Nanobody side chains against the helical face of a phosphopantetheine attachment site domain

The target is a phosphopantetheine attachment site domain from Fontibacillus, a small helical protein of the carrier type. The binder is a nanobody, and residues are numbered sequentially along each chain. Nothing described here has been made or tested: structures and binding effects alike are computed predictions.

Target sequence: MSDINKFMSILKIIMETESINFLLDNPEVDLREHGLTSIKFIQLSTLIEEAYGIVFSDLDLLFDSFCSVSKIMTMLSKYEVILN

Starting nanobody: QVQLVESGGGSVQPGGSLRLSCVVSGYWSSIHYMGWFRQVPGKGLEWVSGIRLRRGRPYYADSVKGRFTISQDNAKNTVYLQMNSLKPEDTAMYYCAALTIYLEDLSVYTYWGKGTQVTVSS

In silico complex, binder last:
Amino acid sequence: MSDINKFMSILKIIMETESINFLLDNPEVDLREHGLTSIKFIQLSTLIEEAYGIVFSDLDLLFDSFCSVSKIMTMLSKYEVILN
Amino acid sequence: QVQLVESGGGSVQPGGSLRLSCVVSGYWSSIHYMGWFRQVPGKGLEWVSGIRLRRGRPYYADSVKGRFTISQDNAKNTVYLQMNSLKPEDTAMYYCAALTIYLEDLSVYTYWGKGTQVTVSS
């Protein structure tokens, strides 16, 4: 599965939404206003680590750093995961 | 089939200590993350601390850093939360949670314990 398709699948599973394309088309939207809770942040970050084989540092593993698609994509690029 | 049982809650005075335990029955090796959440009646669930079991890597909410320590004992299938320097605002029902992930279909399952009450009297 390509890295972008894997990311889309992860986001769809965690956010439990039929409107995933809206979130992808609007990458600055605050996911906390669209159902991202603290437990879902833990689920999301853990699944990302396992799916891409990365380990987030303590300084990076922050709820505010995962609260939009753009922030998540920026975080992934820091760890050499490029979503094309 | 994962079941979680918390213990170690109780009443203490401010500045006191408690140690919570979360004992897992079922597939310990399939768990990727365990964490503690707390809830005050009428408020939402607040994340407190967690540990990535495969690497033993702990994480803490800012409100508990320096006071709480999470640890794991793989021989006993148990995660602990050592709570020191307790404050009245730490009063809550504490829940243990476990996360299992299946990479084959990117599925995530979350299991919850029944909770254990922590009361810090002022």

The site poses a mixed chemical problem. Target Ile39, Ile42 and Leu47 offer a greasy helical surface, but polar Gln43, Ser45 and Thr46 interrupt it, and acidic Glu49, Glu50 and Asp58 border it. A binder must therefore bury hydrophobic side chains while satisfying polar and negatively charged neighbours. In the starting model, CDR3 covers the greasy part with Leu99, Ile101, Leu103 and Val108. CDR2 supplies arginines to the acids, and its Tyr59 rests against target Asp58 and Leu61. Framework residues Phe37, Trp47 and Trp112 add contacts to the two isoleucines.

1. The first candidate carries the swap Ile101→Val in CDR3, made on the starting design. The modelled interaction gets stronger, and this candidate becomes the template. Ile101 packs against target Thr46 and Leu47, whereas Val101 lies against target Glu50. Elsewhere, binder Phe37 gains contact with target Ser38, and Tyr59 with target Ser57. The smaller side chain may simply fit better here, though the changed contacts do not prove it.

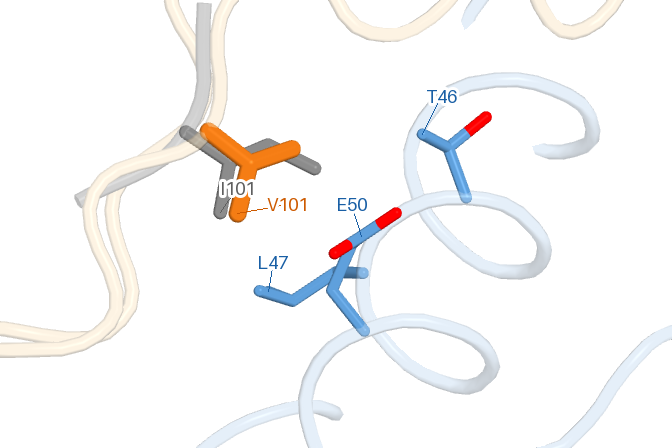
Close-up of Ile101→Val, with the old side chain gray, the new one orange, and target Thr46, Leu47 and Glu50 blue. Throughout, dashed lines are the polar contacts of just the one model drawn; some don't hold up in repeat predictions, and the text doesn't count them.

2. The next candidate makes the swap Tyr59→Phe in CDR2. The predicted interaction becomes far weaker, so the template is unchanged. In the template, Tyr59 hydrogen-bonds to the backbone of target Phe56 and packs on target Phe56, Ser57, Asp58 and Leu61. Phe59 keeps only the contacts with Asp58 and Leu61, and binder Phe37 loses target Ser38. The likely reason is the missing hydroxyl, since phenylalanine has no polar group with which to replace the lost hydrogen bond.

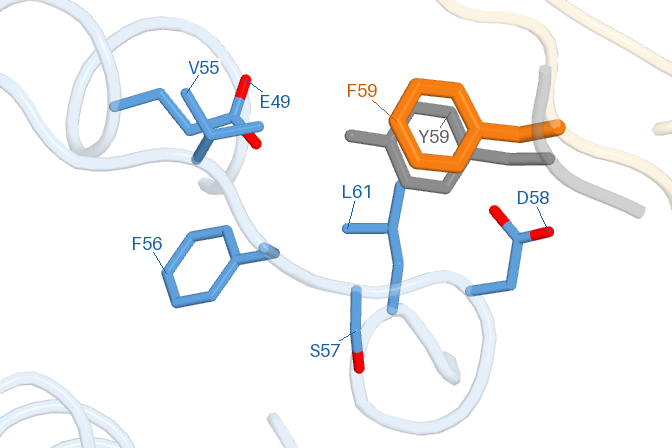
Close-up of Tyr59→Phe, with target Glu49, Val55, Phe56, Ser57, Asp58 and Leu61.

3. Three swaps are combined in this candidate: His32→Asn in CDR1 with Leu99→Arg/Val101→Lys in CDR3. Modelled binding weakens greatly, and the template stands. Leu99 packs on target Ile42, Gln43 and Thr46; Arg99 keeps Gln43, now with a hydrogen bond, but loses the other two. Residue 32 moves from target Glu50 to Thr46, while Lys101 still touches Glu50. The whole pose shifts, and framework contacts to target Ser38 disappear. A charged residue in place of Leu99 plausibly suits Ile42 poorly, but the combination does not show which swap does the damage.

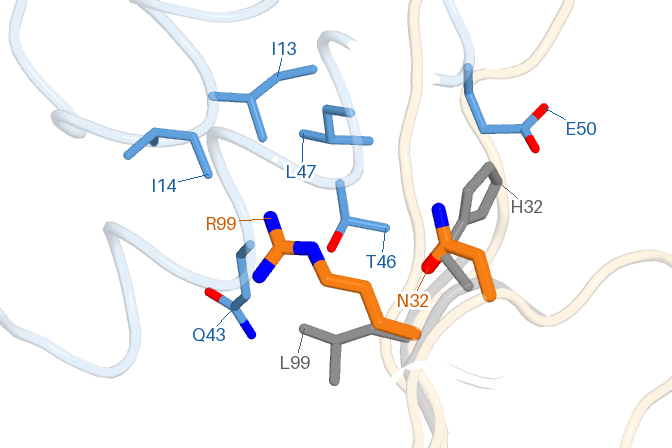
Close-up of Leu99→Arg and His32→Asn, with the old binder laid onto the new pose and target Ile13, Ile14, Gln43, Thr46, Leu47 and Glu50 drawn.

4. In this candidate Leu99→Ile is the only swap. The computed interaction strengthens, and the candidate replaces the template. Ile99 keeps all of leucine's partners, target Ile42, Gln43 and Thr46. The differences lie nearby: binder Val101 now also reaches target Leu47, and Leu106 reaches target Ile13. The swap preserves the hydrophobic character of the position, but the contacts alone do not explain why isoleucine is preferred to leucine.

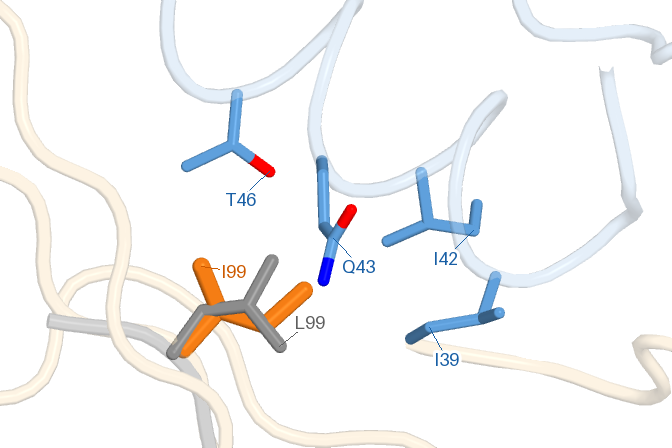
Close-up of Leu99→Ile, with target Ile39, Ile42, Gln43 and Thr46.

5. Here Arg55→Lys/Tyr59→Trp in CDR2 join Ile99→Phe in CDR3. The modelled interaction gets much weaker, and the template is retained. Lys55 packs on target Val55, which Arg55 only grazes. Trp59 gains target Ile42 but gives up the hydrogen bond to the Phe56 backbone, along with packing on Phe56 and Ser57. Phe99 holds target Ile42 and Gln43 but loses Thr46. The lost hydrogen bond and the bulkier rings are both plausible causes, and the three swaps cannot be separated.

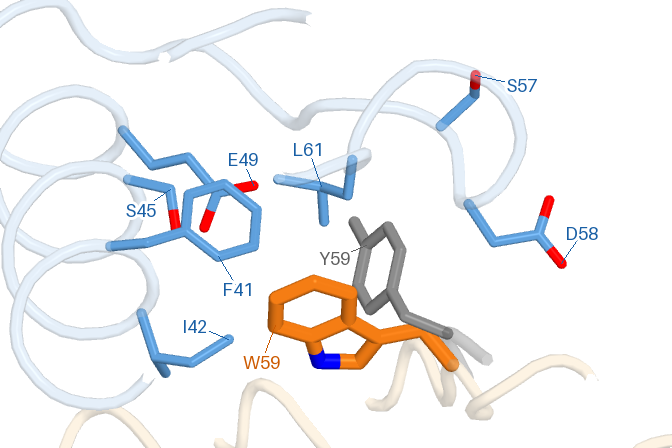
Close-up of Tyr59→Trp, with target Phe41, Ile42, Ser45, Glu49, Ser57, Asp58 and Leu61.

6. This candidate tests Val101→Tyr in CDR3. Predicted binding falls sharply, leaving the template in place. Val101 sits against target Leu47 and Glu50, but the model cannot place Tyr101 with confidence, so its contacts are unknown. A large aromatic ring may be too big for a spot that valine fills.

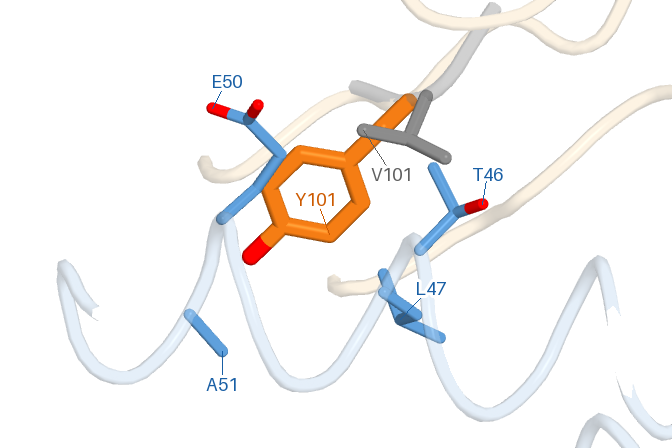
Close-up of Val101→Tyr, with target Thr46, Leu47, Glu50 and Ala51.

7. The swap here is Arg57→Lys, in CDR2. The modelled strength is essentially unchanged, and the template is not replaced. Arg57 packs on target Val55; Lys57 does the same and adds target Ser57, a residue that binder Tyr59 no longer touches. Both side chains are long and positively charged, which probably explains why the exchange is so neutral.

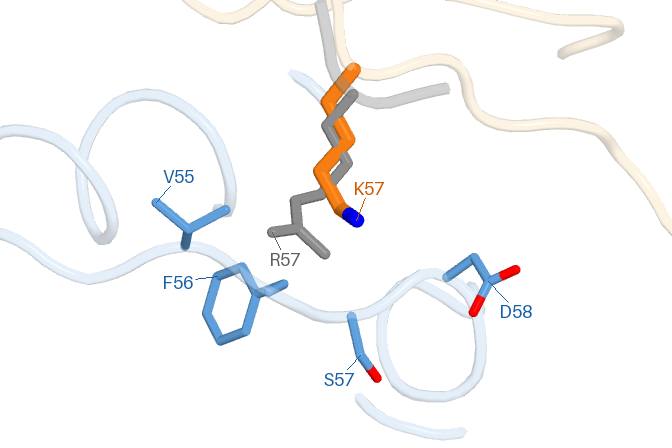
Close-up of Arg57→Lys, with target Val55, Phe56, Ser57 and Asp58.

8. Arg55→Ser/Arg57→Lys/Tyr59→Asp rewrites three CDR2 positions together. The interaction is predicted to be far weaker, and the template persists. Lys57 does well on paper, with a salt bridge to target Asp58 and a hydrogen bond to the Phe56 backbone. Ser55, however, makes no steady contact, and Asp59 barely meets target Leu61, abandoning everything else Tyr59 held. Because Arg57→Lys alone is neutral, suspicion falls on the other two swaps, or on the combination. Placing an acid near target Asp58 is an obvious liability.

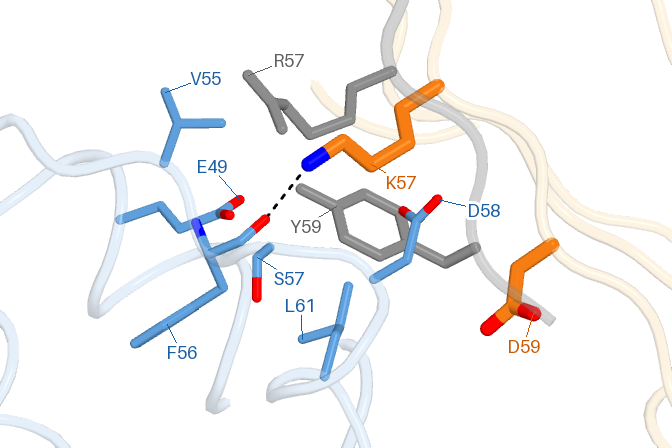
Close-up of Tyr59→Asp and Arg57→Lys, with target Glu49, Val55, Phe56, Ser57, Asp58 and Leu61.

9. Position 101 changes again, this time by Val101→His. The computed interaction is much weaker, and the template carries on. Valine's packing on target Leu47 and Glu50 has no dependable replacement, since the histidine has no confidently modelled position. Its ring is larger and more polar than valine, and either property could count against it beside Leu47.

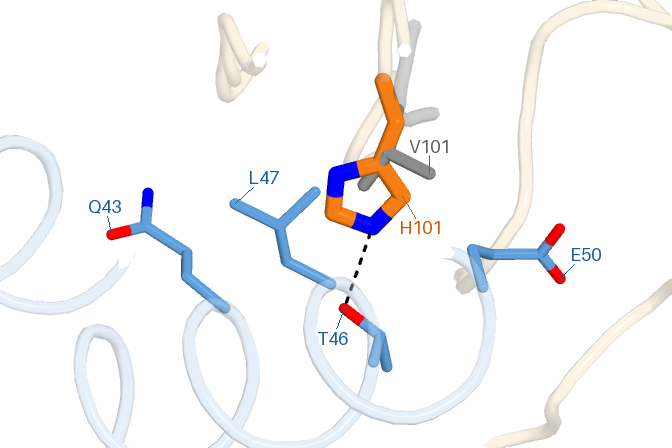
Close-up of Val101→His, with target Gln43, Thr46, Leu47 and Glu50.

10. Leu103→Tyr, also in CDR3, defines this candidate. Modelled binding drops severely, and the template remains. Tyr103 touches the same target residues as Leu103, namely Glu50 and Ala51, so the local contacts do not account for the loss. Changes occur farther away: Phe37 and the backbone of Leu45 lose target Ser38, and Arg57 loses target Val55, while His32 and Val101 gain Thr46 and Ile99 gains Ile39. The larger ring may disturb the surrounding fit.

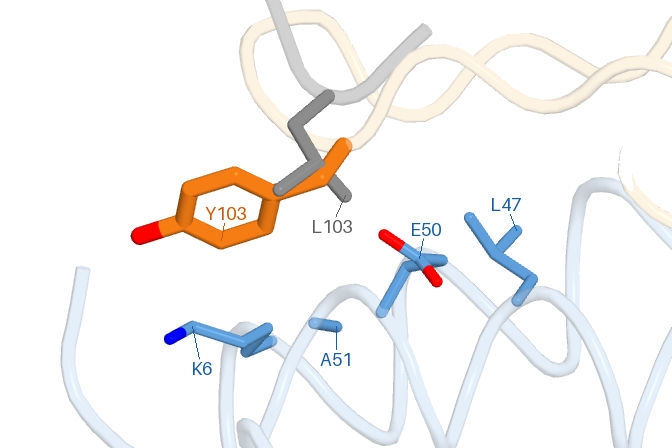
Close-up of Leu103→Tyr, with target Lys6, Leu47, Glu50 and Ala51.

11. His32→Asn in CDR1 now appears on its own. The predicted interaction gets stronger, and the candidate becomes the new template. His32 only packs on target Glu50; Asn32 keeps that packing and adds a hydrogen bond to the same residue. A compact polar amide appears well suited to an acidic neighbour. The weakness of the earlier triple swap therefore probably stems from its CDR3 changes rather than from Asn32.

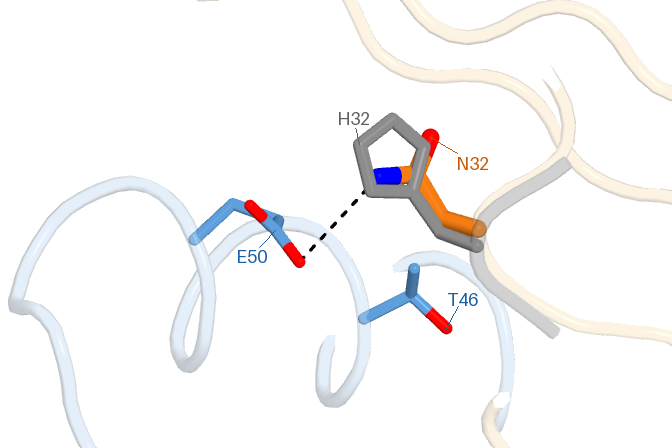
Close-up of His32→Asn, with target Thr46 and Glu50.

12. This candidate joins Arg55→Tyr/Arg57→Lys in CDR2 to Val108→Leu in CDR3. Its modelled interaction is stronger, and it takes over as the template. Tyr55 packs on target Val55 as Arg55 did, and Leu108 keeps valine's partners, Gln43 and Leu47. Lys57 exchanges a hydrogen bond to the Phe56 backbone for packing on target Val55 and Ser57. Some contacts vanish, including those of Leu106 with target Ile10 and Ile13. Since Arg57→Lys alone is neutral, the gain may come from Tyr55, Leu108 or the combination; nothing isolates it.

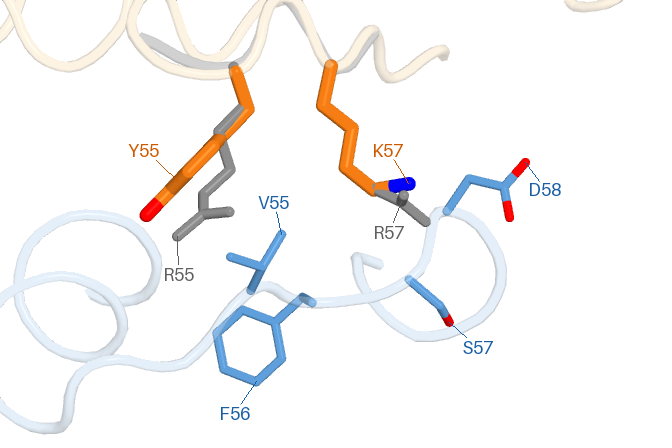
Close-up of Arg57→Lys and Arg55→Tyr, with target Val55, Phe56, Ser57 and Asp58.

13. Lys57→Asn/Tyr59→Phe/Leu108→Phe are introduced together. The interaction is modelled as weaker, so the template is kept. Asn57 only grazes target Val55 and Phe56. Phe59 retains its packing but again lacks the hydrogen bond to the Phe56 backbone. Phe108 leaves target Leu47 for Ile13 and Ile14. The loss of the tyrosine hydroxyl is a likely contributor, given the earlier single swap, but the shares of the other two are unknown.

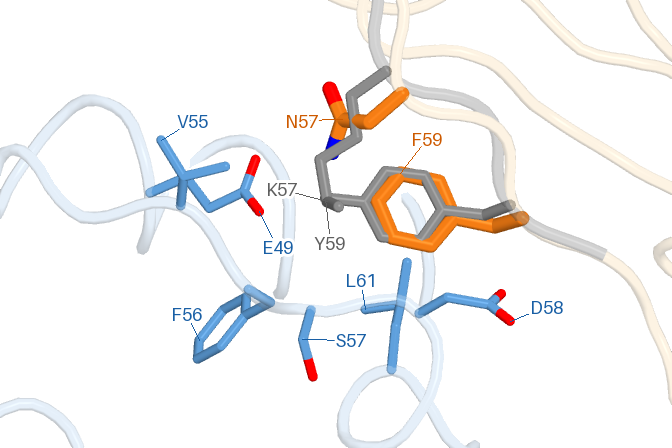
Close-up of Tyr59→Phe and Lys57→Asn, with target Glu49, Val55, Phe56, Ser57, Asp58 and Leu61.

14. Ile99→Thr is the sole swap in this candidate. Predicted binding becomes far weaker, and the template does not change. Ile99 packs on target Ile42, Gln43 and Thr46, whereas Thr99 holds only Thr46. The smaller, more polar side chain probably gives too little hydrophobic cover to Ile42.

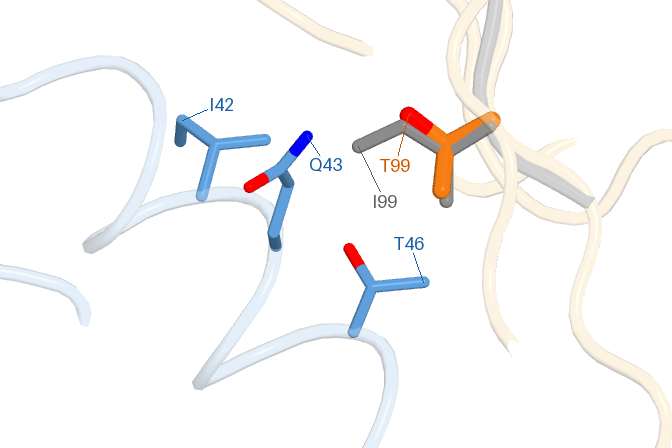
Close-up of Ile99→Thr, with target Ile42, Gln43 and Thr46.

15. The candidate with Arg52→Asn alters CDR2. The modelled interaction holds about level, and the template is again retained. Arg52 forms a salt bridge with target Glu49 and hydrogen bonds to target Ser45 and Thr46; Asn52 merely brushes Glu49. Binder Tyr59, meanwhile, gains a hydrogen bond to Glu49, which may partly compensate.

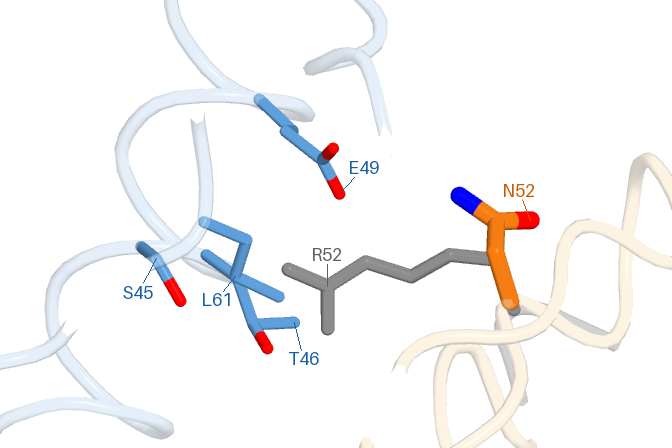
Close-up of Arg52→Asn, with target Ser45, Thr46, Glu49 and Leu61.

16. Arg52→Glu in CDR2 is combined with Leu106→Arg/Thr110→Glu in CDR3. The interaction is predicted to be far weaker, and the template is unaltered. None of the three new side chains has a confident position. What goes missing is Arg52's set of polar contacts, Leu106's packing on target Met1 and Thr110's hydrogen bond to target Gln43. Glutamate at 52 would put negative charge near target Glu49, a probable source of repulsion, though the three effects remain entangled.

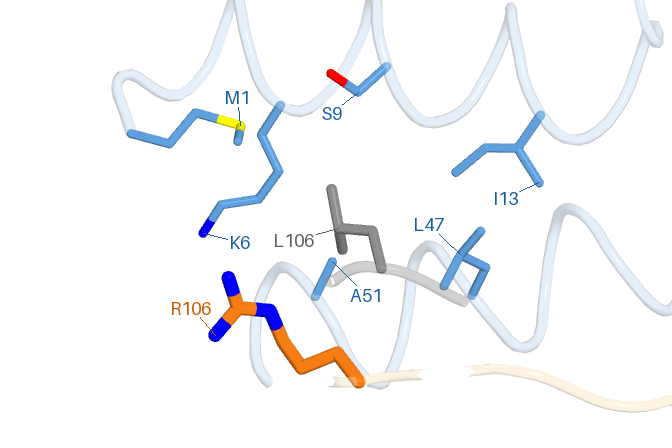
Close-up of Leu106→Arg, with the variant laid onto the earlier design's pose and target Met1, Lys6, Ser9, Ile13, Leu47 and Ala51 drawn.

The best design overall is thus the template set by the twelfth candidate. It differs from the start by His32→Asn, Arg55→Tyr, Arg57→Lys, Leu99→Ile, Ile101→Val and Val108→Leu, and its modelled interaction is far stronger than that of the starting design.

Best design: QVQLVESGGGSVQPGGSLRLSCVVSGYWSSINYMGWFRQVPGKGLEWVSGIRLRYGKPYYADSVKGRFTISQDNAKNTVYLQMNSLKPEDTAMYYCAAITVYLEDLSLYTYWGKGTQVTVSS

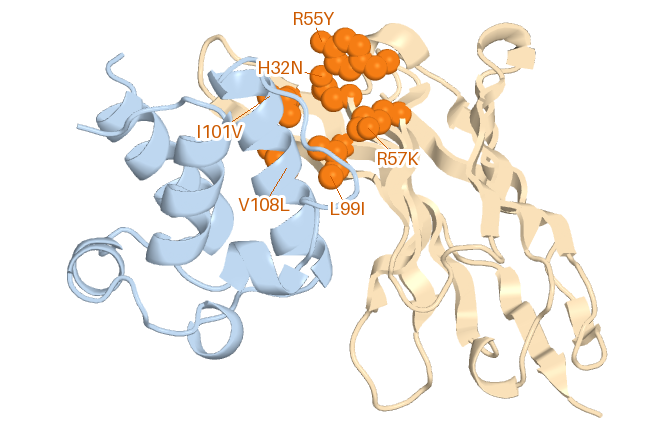
The whole final complex, with the target pale blue, the binder pale orange, and side chains that differ from the start shown as orange spheres.

Taken together, the predictions favor a binder that keeps CDR3 hydrophobic and closely fitted. Position 99 needs a branched aliphatic residue, ideally isoleucine, over target Ile42, Gln43 and Thr46; threonine is costly there, and arginine and phenylalanine appear only in weakened combinations. Position 101 favors small valine beside Leu47 and Glu50, with tyrosine and histidine to be avoided. Leucine at 103 is preferable to tyrosine. Leucine at 108 belongs to a successful combination, but its own value is unproven.

Around this core, polar groups matter where they meet a partner. Tyrosine at 59 is the clearest requirement, combining aromatic packing with a hydrogen bond to the Phe56 backbone; every replacement tried accompanies a loss. Asparagine at 32 suits Glu50. At 57 either arginine or lysine serves, while at 55 tyrosine is promising but not isolated. Arginine at 52 makes attractive contacts, yet asparagine is tolerated. Added acids near Glu49 and Asp58 are best avoided, although the evidence against them comes only from combined swaps.